# Mutating a nanobody against the copper chaperone CopZ

The target is the copper chaperone CopZ: MKQQFSIEGMSCNHCAARVEETVSALDGVQKVKVNLKKANGTVKFDETKVQSEKICQAINGLGYKAEVI

The starting nanobody, numbered sequentially along its chain: QVQLQESGGGLVQAGGSLRLSCAASGSISSILFEGWYRQAPGKQRELVAAIISSGMRFYANSVKGRFTISRDNAANTVYLQMNSLKPEDTAVYYCNVLIRLTAGSEADYWGQGTQVTVSS

Everything said here about structures and binding comes from computational prediction, not from measurement.

1. The first mutant combines F58Q in the binder's CDR2 with R100T in CDR3. The starting design, our reference for now, has no reliably placed position on CopZ, so neither old residue has contacts to report. Predicted affinity for the target worsens. The mutant gives up an aromatic ring and a positive charge, but it cannot be placed reliably either, so the structures offer no explanation. Both mutations are dropped.

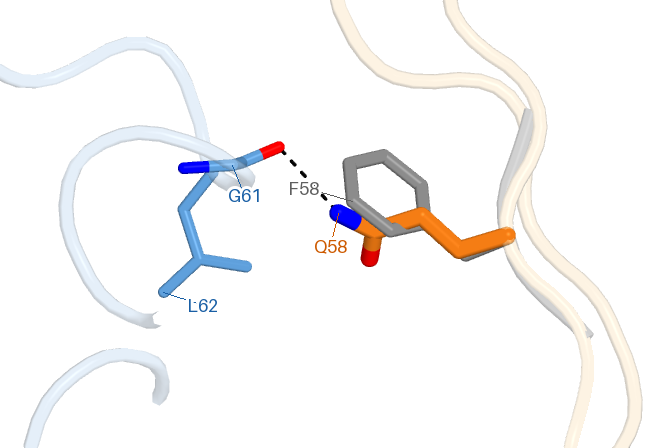
F58Q near target G61 and L62, with the old binder laid onto the new pose, the old side chain in gray, the new one in orange and target residues in blue. Each close-up shows one of several predicted models, with close polar atoms joined by dashes; only those that persist from model to model count as bonds in the text.

2. Next come S53D in CDR2 and R100G in CDR3, again at positions with no trustworthy contacts. The short version: likely worse binding. The pair makes the binder more negative and one loop more flexible, and the pose stays uncertain. Both mutants so far remove R100, which hints that the arginine is useful, though neither tests it alone. The starting design remains the reference.

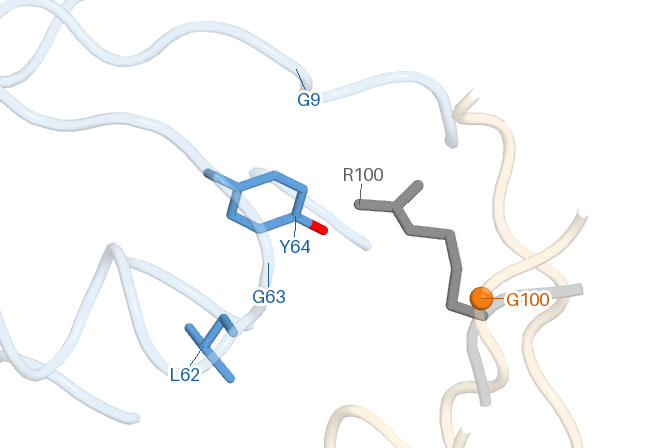
R100G, shown with target G9, L62, G63 and Y64.

3. This mutant carries L32F in CDR1, plus I52K and F58S in CDR2. All three old residues are hydrophobic, and none has a known partner on the target. In this model, the trio appears to leave the binder worse at binding CopZ. There is still no dependable pose. Putting charged and polar groups in CDR2 may remove useful greasy surface, but that is a guess from chemistry alone. None of the three is kept.

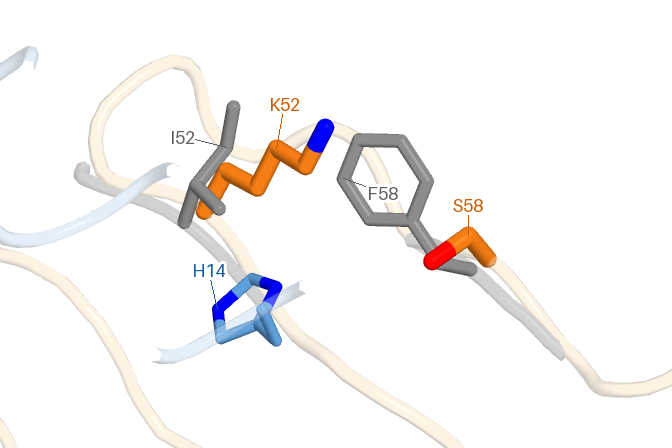
I52K and F58S with target H14, the old binder laid onto the new pose.

4. S54N replaces a small CDR2 serine, whose contacts are likewise unknown, with a somewhat longer amide. Predicted affinity improves. The binder now settles into a credible pose, with N54 hydrogen-bonding to the backbone of target Q57, in a helix. Asparagine reaches farther than serine and can both donate and accept hydrogen bonds, which may be what lets it anchor the loop here. The S54N mutant becomes the reference.

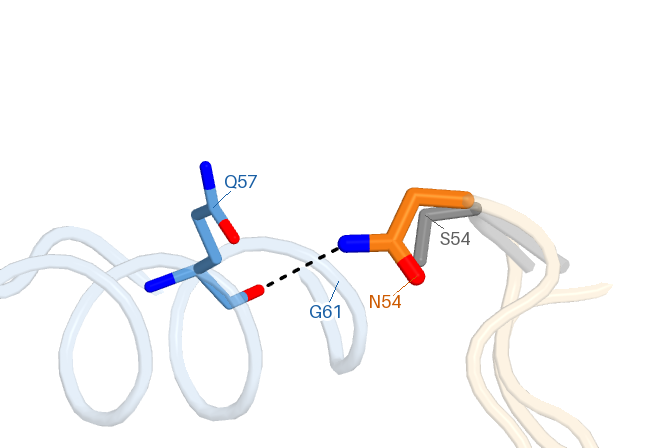
S54N, shown with target Q57 and G61.

5. Now F33K, F58Y and E106F go in together, one in each CDR. In the reference, binder F33 rests against target R18 and L62, and F58 covers target T22, A25, L26 and A58. Binder E106 lies against target Y64 and hydrogen-bonds to it. The likely result is much worse binding. The pose becomes uncertain again, so there are no new contacts to read. A lysine beside target R18 could suffer charge repulsion, and phenylalanine cannot make the glutamate's hydrogen bond, but the blame cannot be divided. The reference stands.

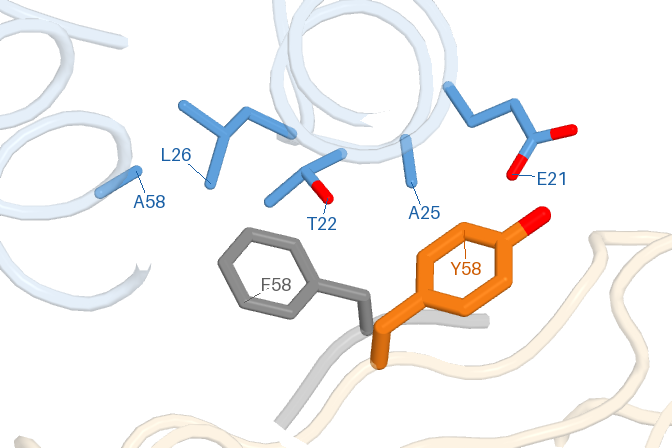
F58Y, shown with target E21, T22, A25, L26 and A58.

6. F33Q, on its own, swaps the CDR1 ring that touches target R18 and L62 for a neutral polar side chain. In this model, the binder appears no better or worse at binding. Q33 still touches both residues and adds a hydrogen bond to R18, as does the binder's framework residue Y37. The new polar contacts may roughly repay the loss of the ring's broad surface. With no clear gain, the reference keeps F33.

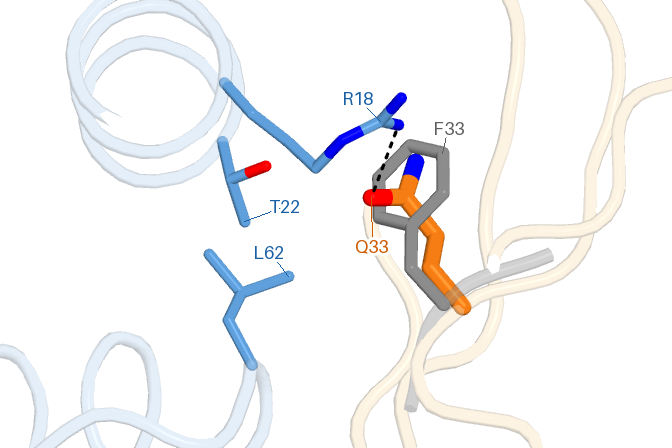
F33Q, shown with target R18, T22 and L62.

7. F58I and L98S both shrink a side chain. Binder F58 spans target T22, A25, L26 and A58, while L98, in CDR3, leans on target R18. Affinity is predicted to improve. I58 touches only T22, and binder I52 loses touch with target L62, so this comes with less packing. However, S98 hydrogen-bonds to R18, and binder E106 forms a salt bridge with the same arginine. Giving that charged group polar partners plausibly outweighs the lost surface, although neither mutation can claim the credit alone. Both enter the reference.

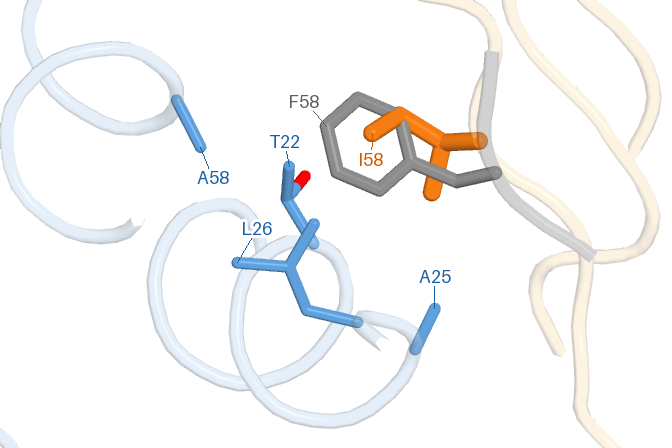
F58I, shown with target T22, A25, L26 and A58.

8. S98Y puts a large aromatic residue in place of the serine that hydrogen-bonds to target R18. In short, binding is likely worse. Y98 lies against R18 and hydrogen-bonds to target Y64, and binder I58 picks up target A25. Meanwhile binder E106 loses both its salt bridge to R18 and its hydrogen bond to Y64, and binder M56 slips off target Q57. In these surroundings, the tyrosine seems to displace interactions worth more than the ones it brings. S98 stays in the reference.

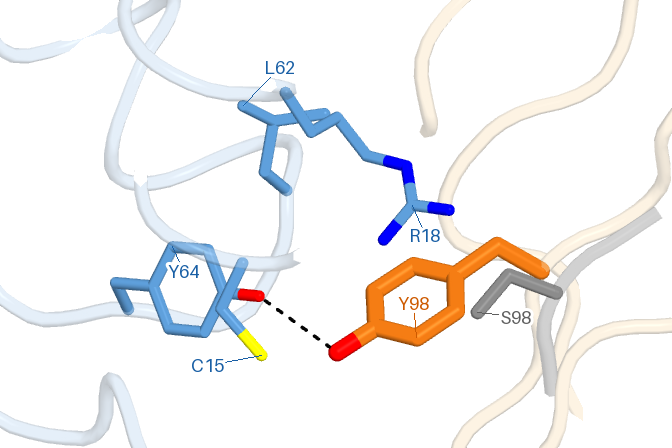
S98Y, shown with target C15, R18, L62 and Y64.

9. F33Q returns, this time alongside I58 and S98. As before, the phenylalanine sits against target R18 and L62. Here the model suggests that the mutation leaves the binder worse at binding. Q33 touches the same residues but makes no hydrogen bond to R18. Binder N96 also loses its hydrogen bond to that arginine, while I52 regains target L62. A glutamine probably needs a polar partner to make up for the missing ring, and it finds one in mutant 6 but not here. The mutation is set aside.

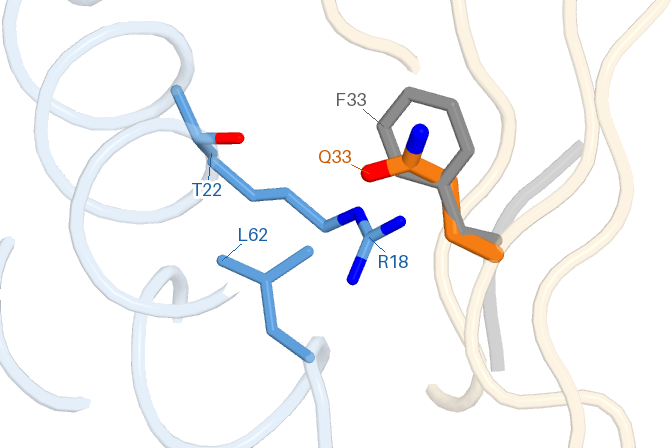
F33Q, shown with target R18, T22 and L62.

10. F33Y and E106W add aromatic bulk to CDR1 and CDR3. Binder F33 contacts target R18 and L62. E106 holds the salt bridge to R18, and both touches and hydrogen-bonds to target Y64. Predicted affinity falls. Y33 keeps the phenylalanine's contacts, W106 spreads over R18, L62 and Y64 and hydrogen-bonds to the L62 backbone, and binder I58 reaches target A25. That extra surface may not compensate for losing a negative charge beside R18, though Y33 could also contribute to the drop. Neither mutation is carried forward.

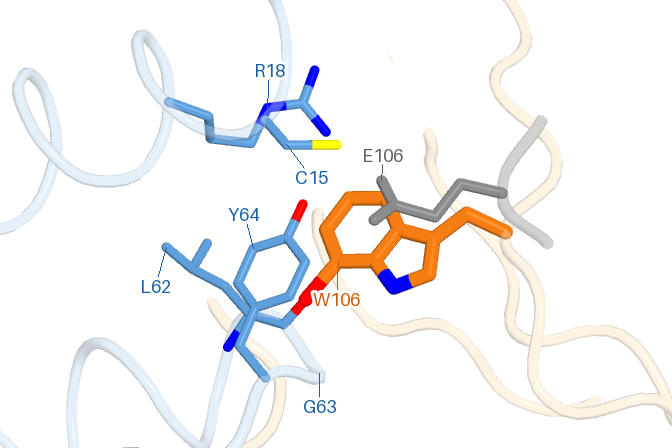
E106W, shown with target C15, R18, L62, G63 and Y64.

11. This mutant pairs F33A with N54T. The binder's phenylalanine covers target R18 and L62, and its asparagine hydrogen-bonds to the backbone of target Q57. The short version: likely far worse binding. The model can no longer place the binder with confidence. Alanine leaves little to pack with, and threonine, like the original serine, may be too short to reach the Q57 backbone. That would fit mutant 4, but either change could be responsible. The reference is unchanged.

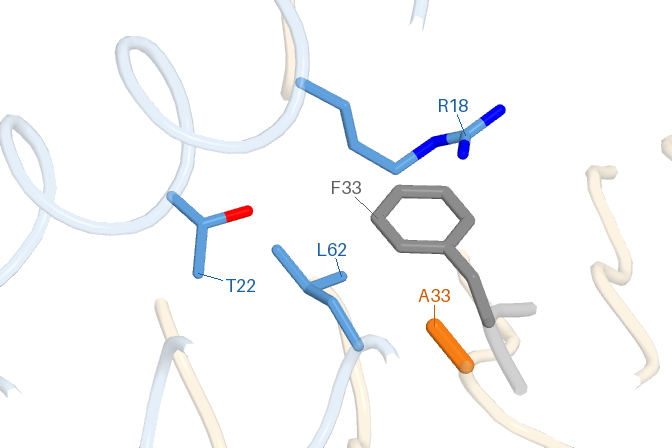
F33A, shown with target R18, T22 and L62.

12. M56Q changes a CDR2 methionine that lies across K54, Q57 and A58 on a target helix. In this model, it appears to leave the binder much worse at binding. Q56 only grazes target L26 and A58, and nearby binder N54 loses its hydrogen bond to the Q57 backbone. Glutamine is close to methionine in size, so polarity is the likelier problem. A flexible hydrophobic chain can settle against alanine and the carbon stems of lysine and glutamine, apparently steadying the loop as it does so. M56 is retained.

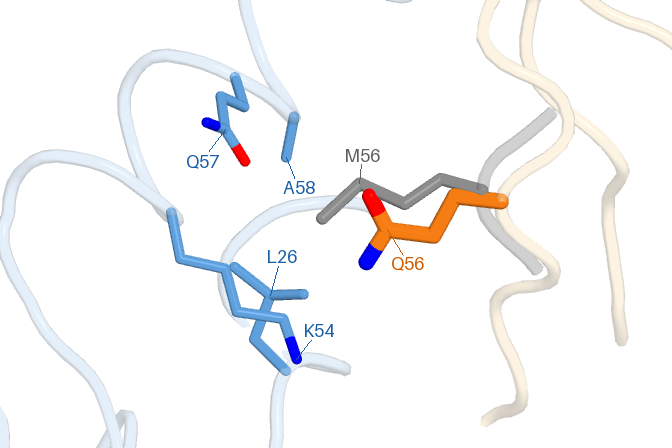
M56Q, shown with target L26, K54, Q57 and A58.

13. S30G in CDR1 comes with I52L in CDR2. Binder S30 has no consistent contact with CopZ, while I52 sits against target A58 and G61. Predicted affinity rises. G30 makes no lasting contact either, but L52 keeps A58 and G61 and extends to target T22. Leucine branches farther from the backbone than isoleucine, which may fit the space between the target's helices better, though an indirect effect of the glycine is also possible. The gain comes even though binder E106 loses its salt bridge to target R18. Both mutations join the reference.

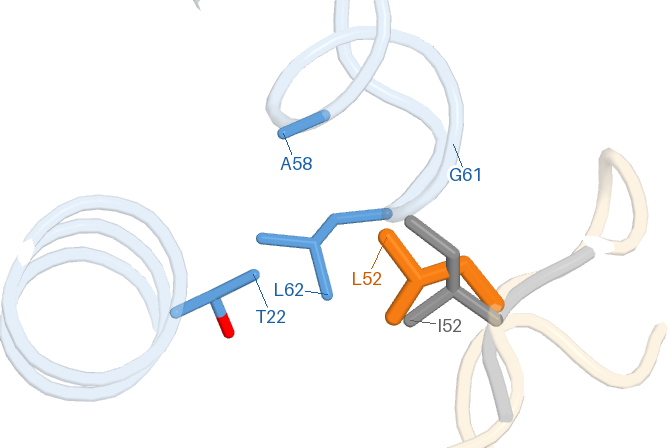
I52L, shown with target T22, A58, G61 and L62.

14. F33Q and S98Y are now combined with D108G in CDR3. Binder F33 touches target R18 and L62, and S98 hydrogen-bonds to R18. D108 forms a salt bridge with R18, and both touches and hydrogen-bonds to target H14. In short, binding is likely better. Q33 hydrogen-bonds to R18, Y98 rests on H14 and R18, and G108 has no stable contact. Binder E106 stops packing against target Y64, but gains target C12 and H14, with a hydrogen bond to the histidine. Binder L52 loses target T22, and N96 loses its hydrogen bond to R18. Neither F33Q nor S98Y helped alone earlier, so context seems decisive. Removing the aspartate may make room for Y98 and E106 around H14, though no mutant isolates that effect. All three are carried forward.

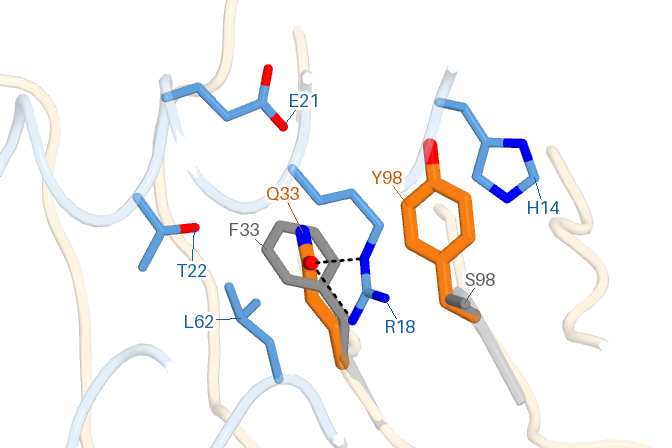
F33Q and S98Y, shown with target H14, R18, E21, T22 and L62.

15. Q33Y in CDR1 is paired with S53N in CDR2. Binder Q33 hydrogen-bonds to target R18, and S53 bonds to the backbone of target G61 through both its own backbone and its side chain. In this model, the pair appears to leave the binder far worse at binding. Y33 packs against R18 and L62 without the hydrogen bond, and N53 keeps only the backbone-to-backbone link. Binder L52 regains target T22, but Y98 leaves H14, and E106 loses C12 and its hydrogen bond to H14. The larger side chains may spoil close polar fits and shift CDR3 as well. Both are dropped.

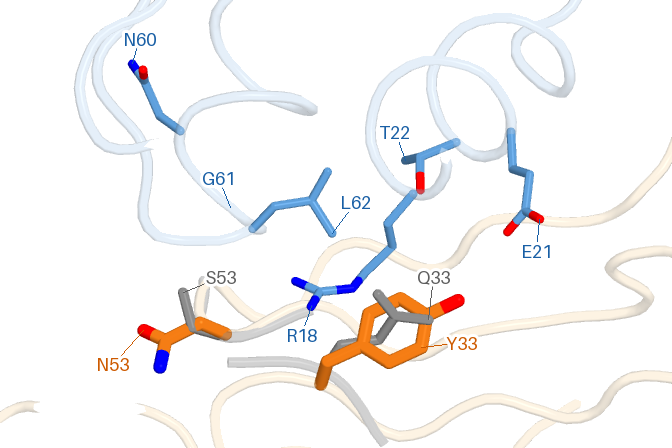
Q33Y and S53N, shown with target R18, E21, T22, N60, G61 and L62.

16. L32V and I58L are both conservative hydrophobic swaps. Binder L32, in CDR1, only brushes target R18, G61, L62 and G63, while I58 touches target T22. Predicted affinity drops sharply. V32 packs against L62, and L58 still meets T22. Binder R100 trades its hydrogen bond to the G63 backbone for bonds to the L62 backbone and Y64, and it also lies against Y64. Binder E106 loses target C12 and its hydrogen bond to Y64. CDR3 seems to be disturbed indirectly, but these contacts do not really explain so large a drop. The reference stays as it is.

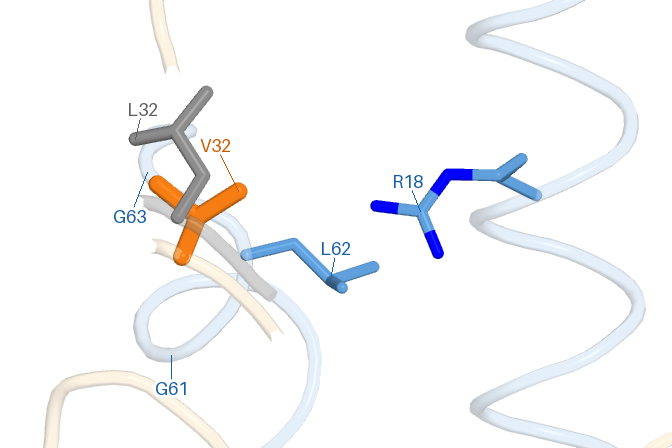
L32V, shown with target R18, G61, L62 and G63.

The best design overall is mutant 14, which carries S30G, F33Q, I52L, S54N, F58I, L98Y and D108G. It has a confidently modelled interface and is predicted to bind far better than the starting design.

Its sequence: QVQLQESGGGLVQAGGSLRLSCAASGSISGILQEGWYRQAPGKQRELVAAILSNGMRIYANSVKGRFTISRDNAANTVYLQMNSLKPEDTAVYYCNVYIRLTAGSEAGYWGQGTQVTVSS

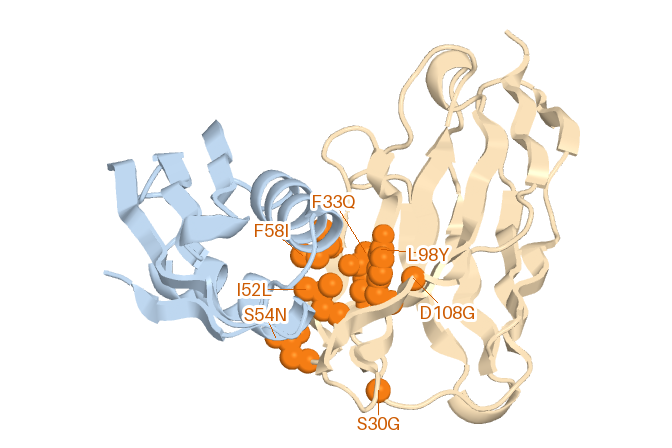
The whole final complex, with the target in pale blue, the binder in pale orange and the side chains that differ from the start as orange spheres.

So what does CopZ want from a binder? Along the target helix from K54 to L62, the predictions favor a CDR2 that mixes hydrophobic packing with hydrogen bonds to the target's backbone. Binder L52 covers A58, G61 and L62, and M56 lies over K54, Q57 and A58. Between them, a small S53 bonds to G61 and the amide of N54 reaches Q57. The evidence is cleanest for N54 and M56, each tested by a single mutation.

Around target H14 and R18, the predictions favor polar partners with room to fit together. Binder Q33 hydrogen-bonds to R18, and Y98 packs on H14 and R18, a pairing that pays off here with glycine at 108. An acidic E106 forms a salt bridge with R18 in the final model, hydrogen-bonds to H14 and Y64, and touches C12 and C15. Binder R100 adds a bond to the backbone of target G63. Farther along the R18 helix, binder I58 meets T22, framework Y37 and L47 meet E21, and K64 bonds to the backbone of A25.

The predictions argue against a polar glutamine at binder position 56, and against adding Q33 or Y98 in isolation. More tentatively, since these changes came with others, they disfavor aromatics at 106, removing R100, enlarging S53, shortening N54, and lysine, alanine or tyrosine at 33. Even mild swaps at 32 and 58 prove costly together in the model, so each side chain is best judged by what happens to its neighbors' contacts as well as its own.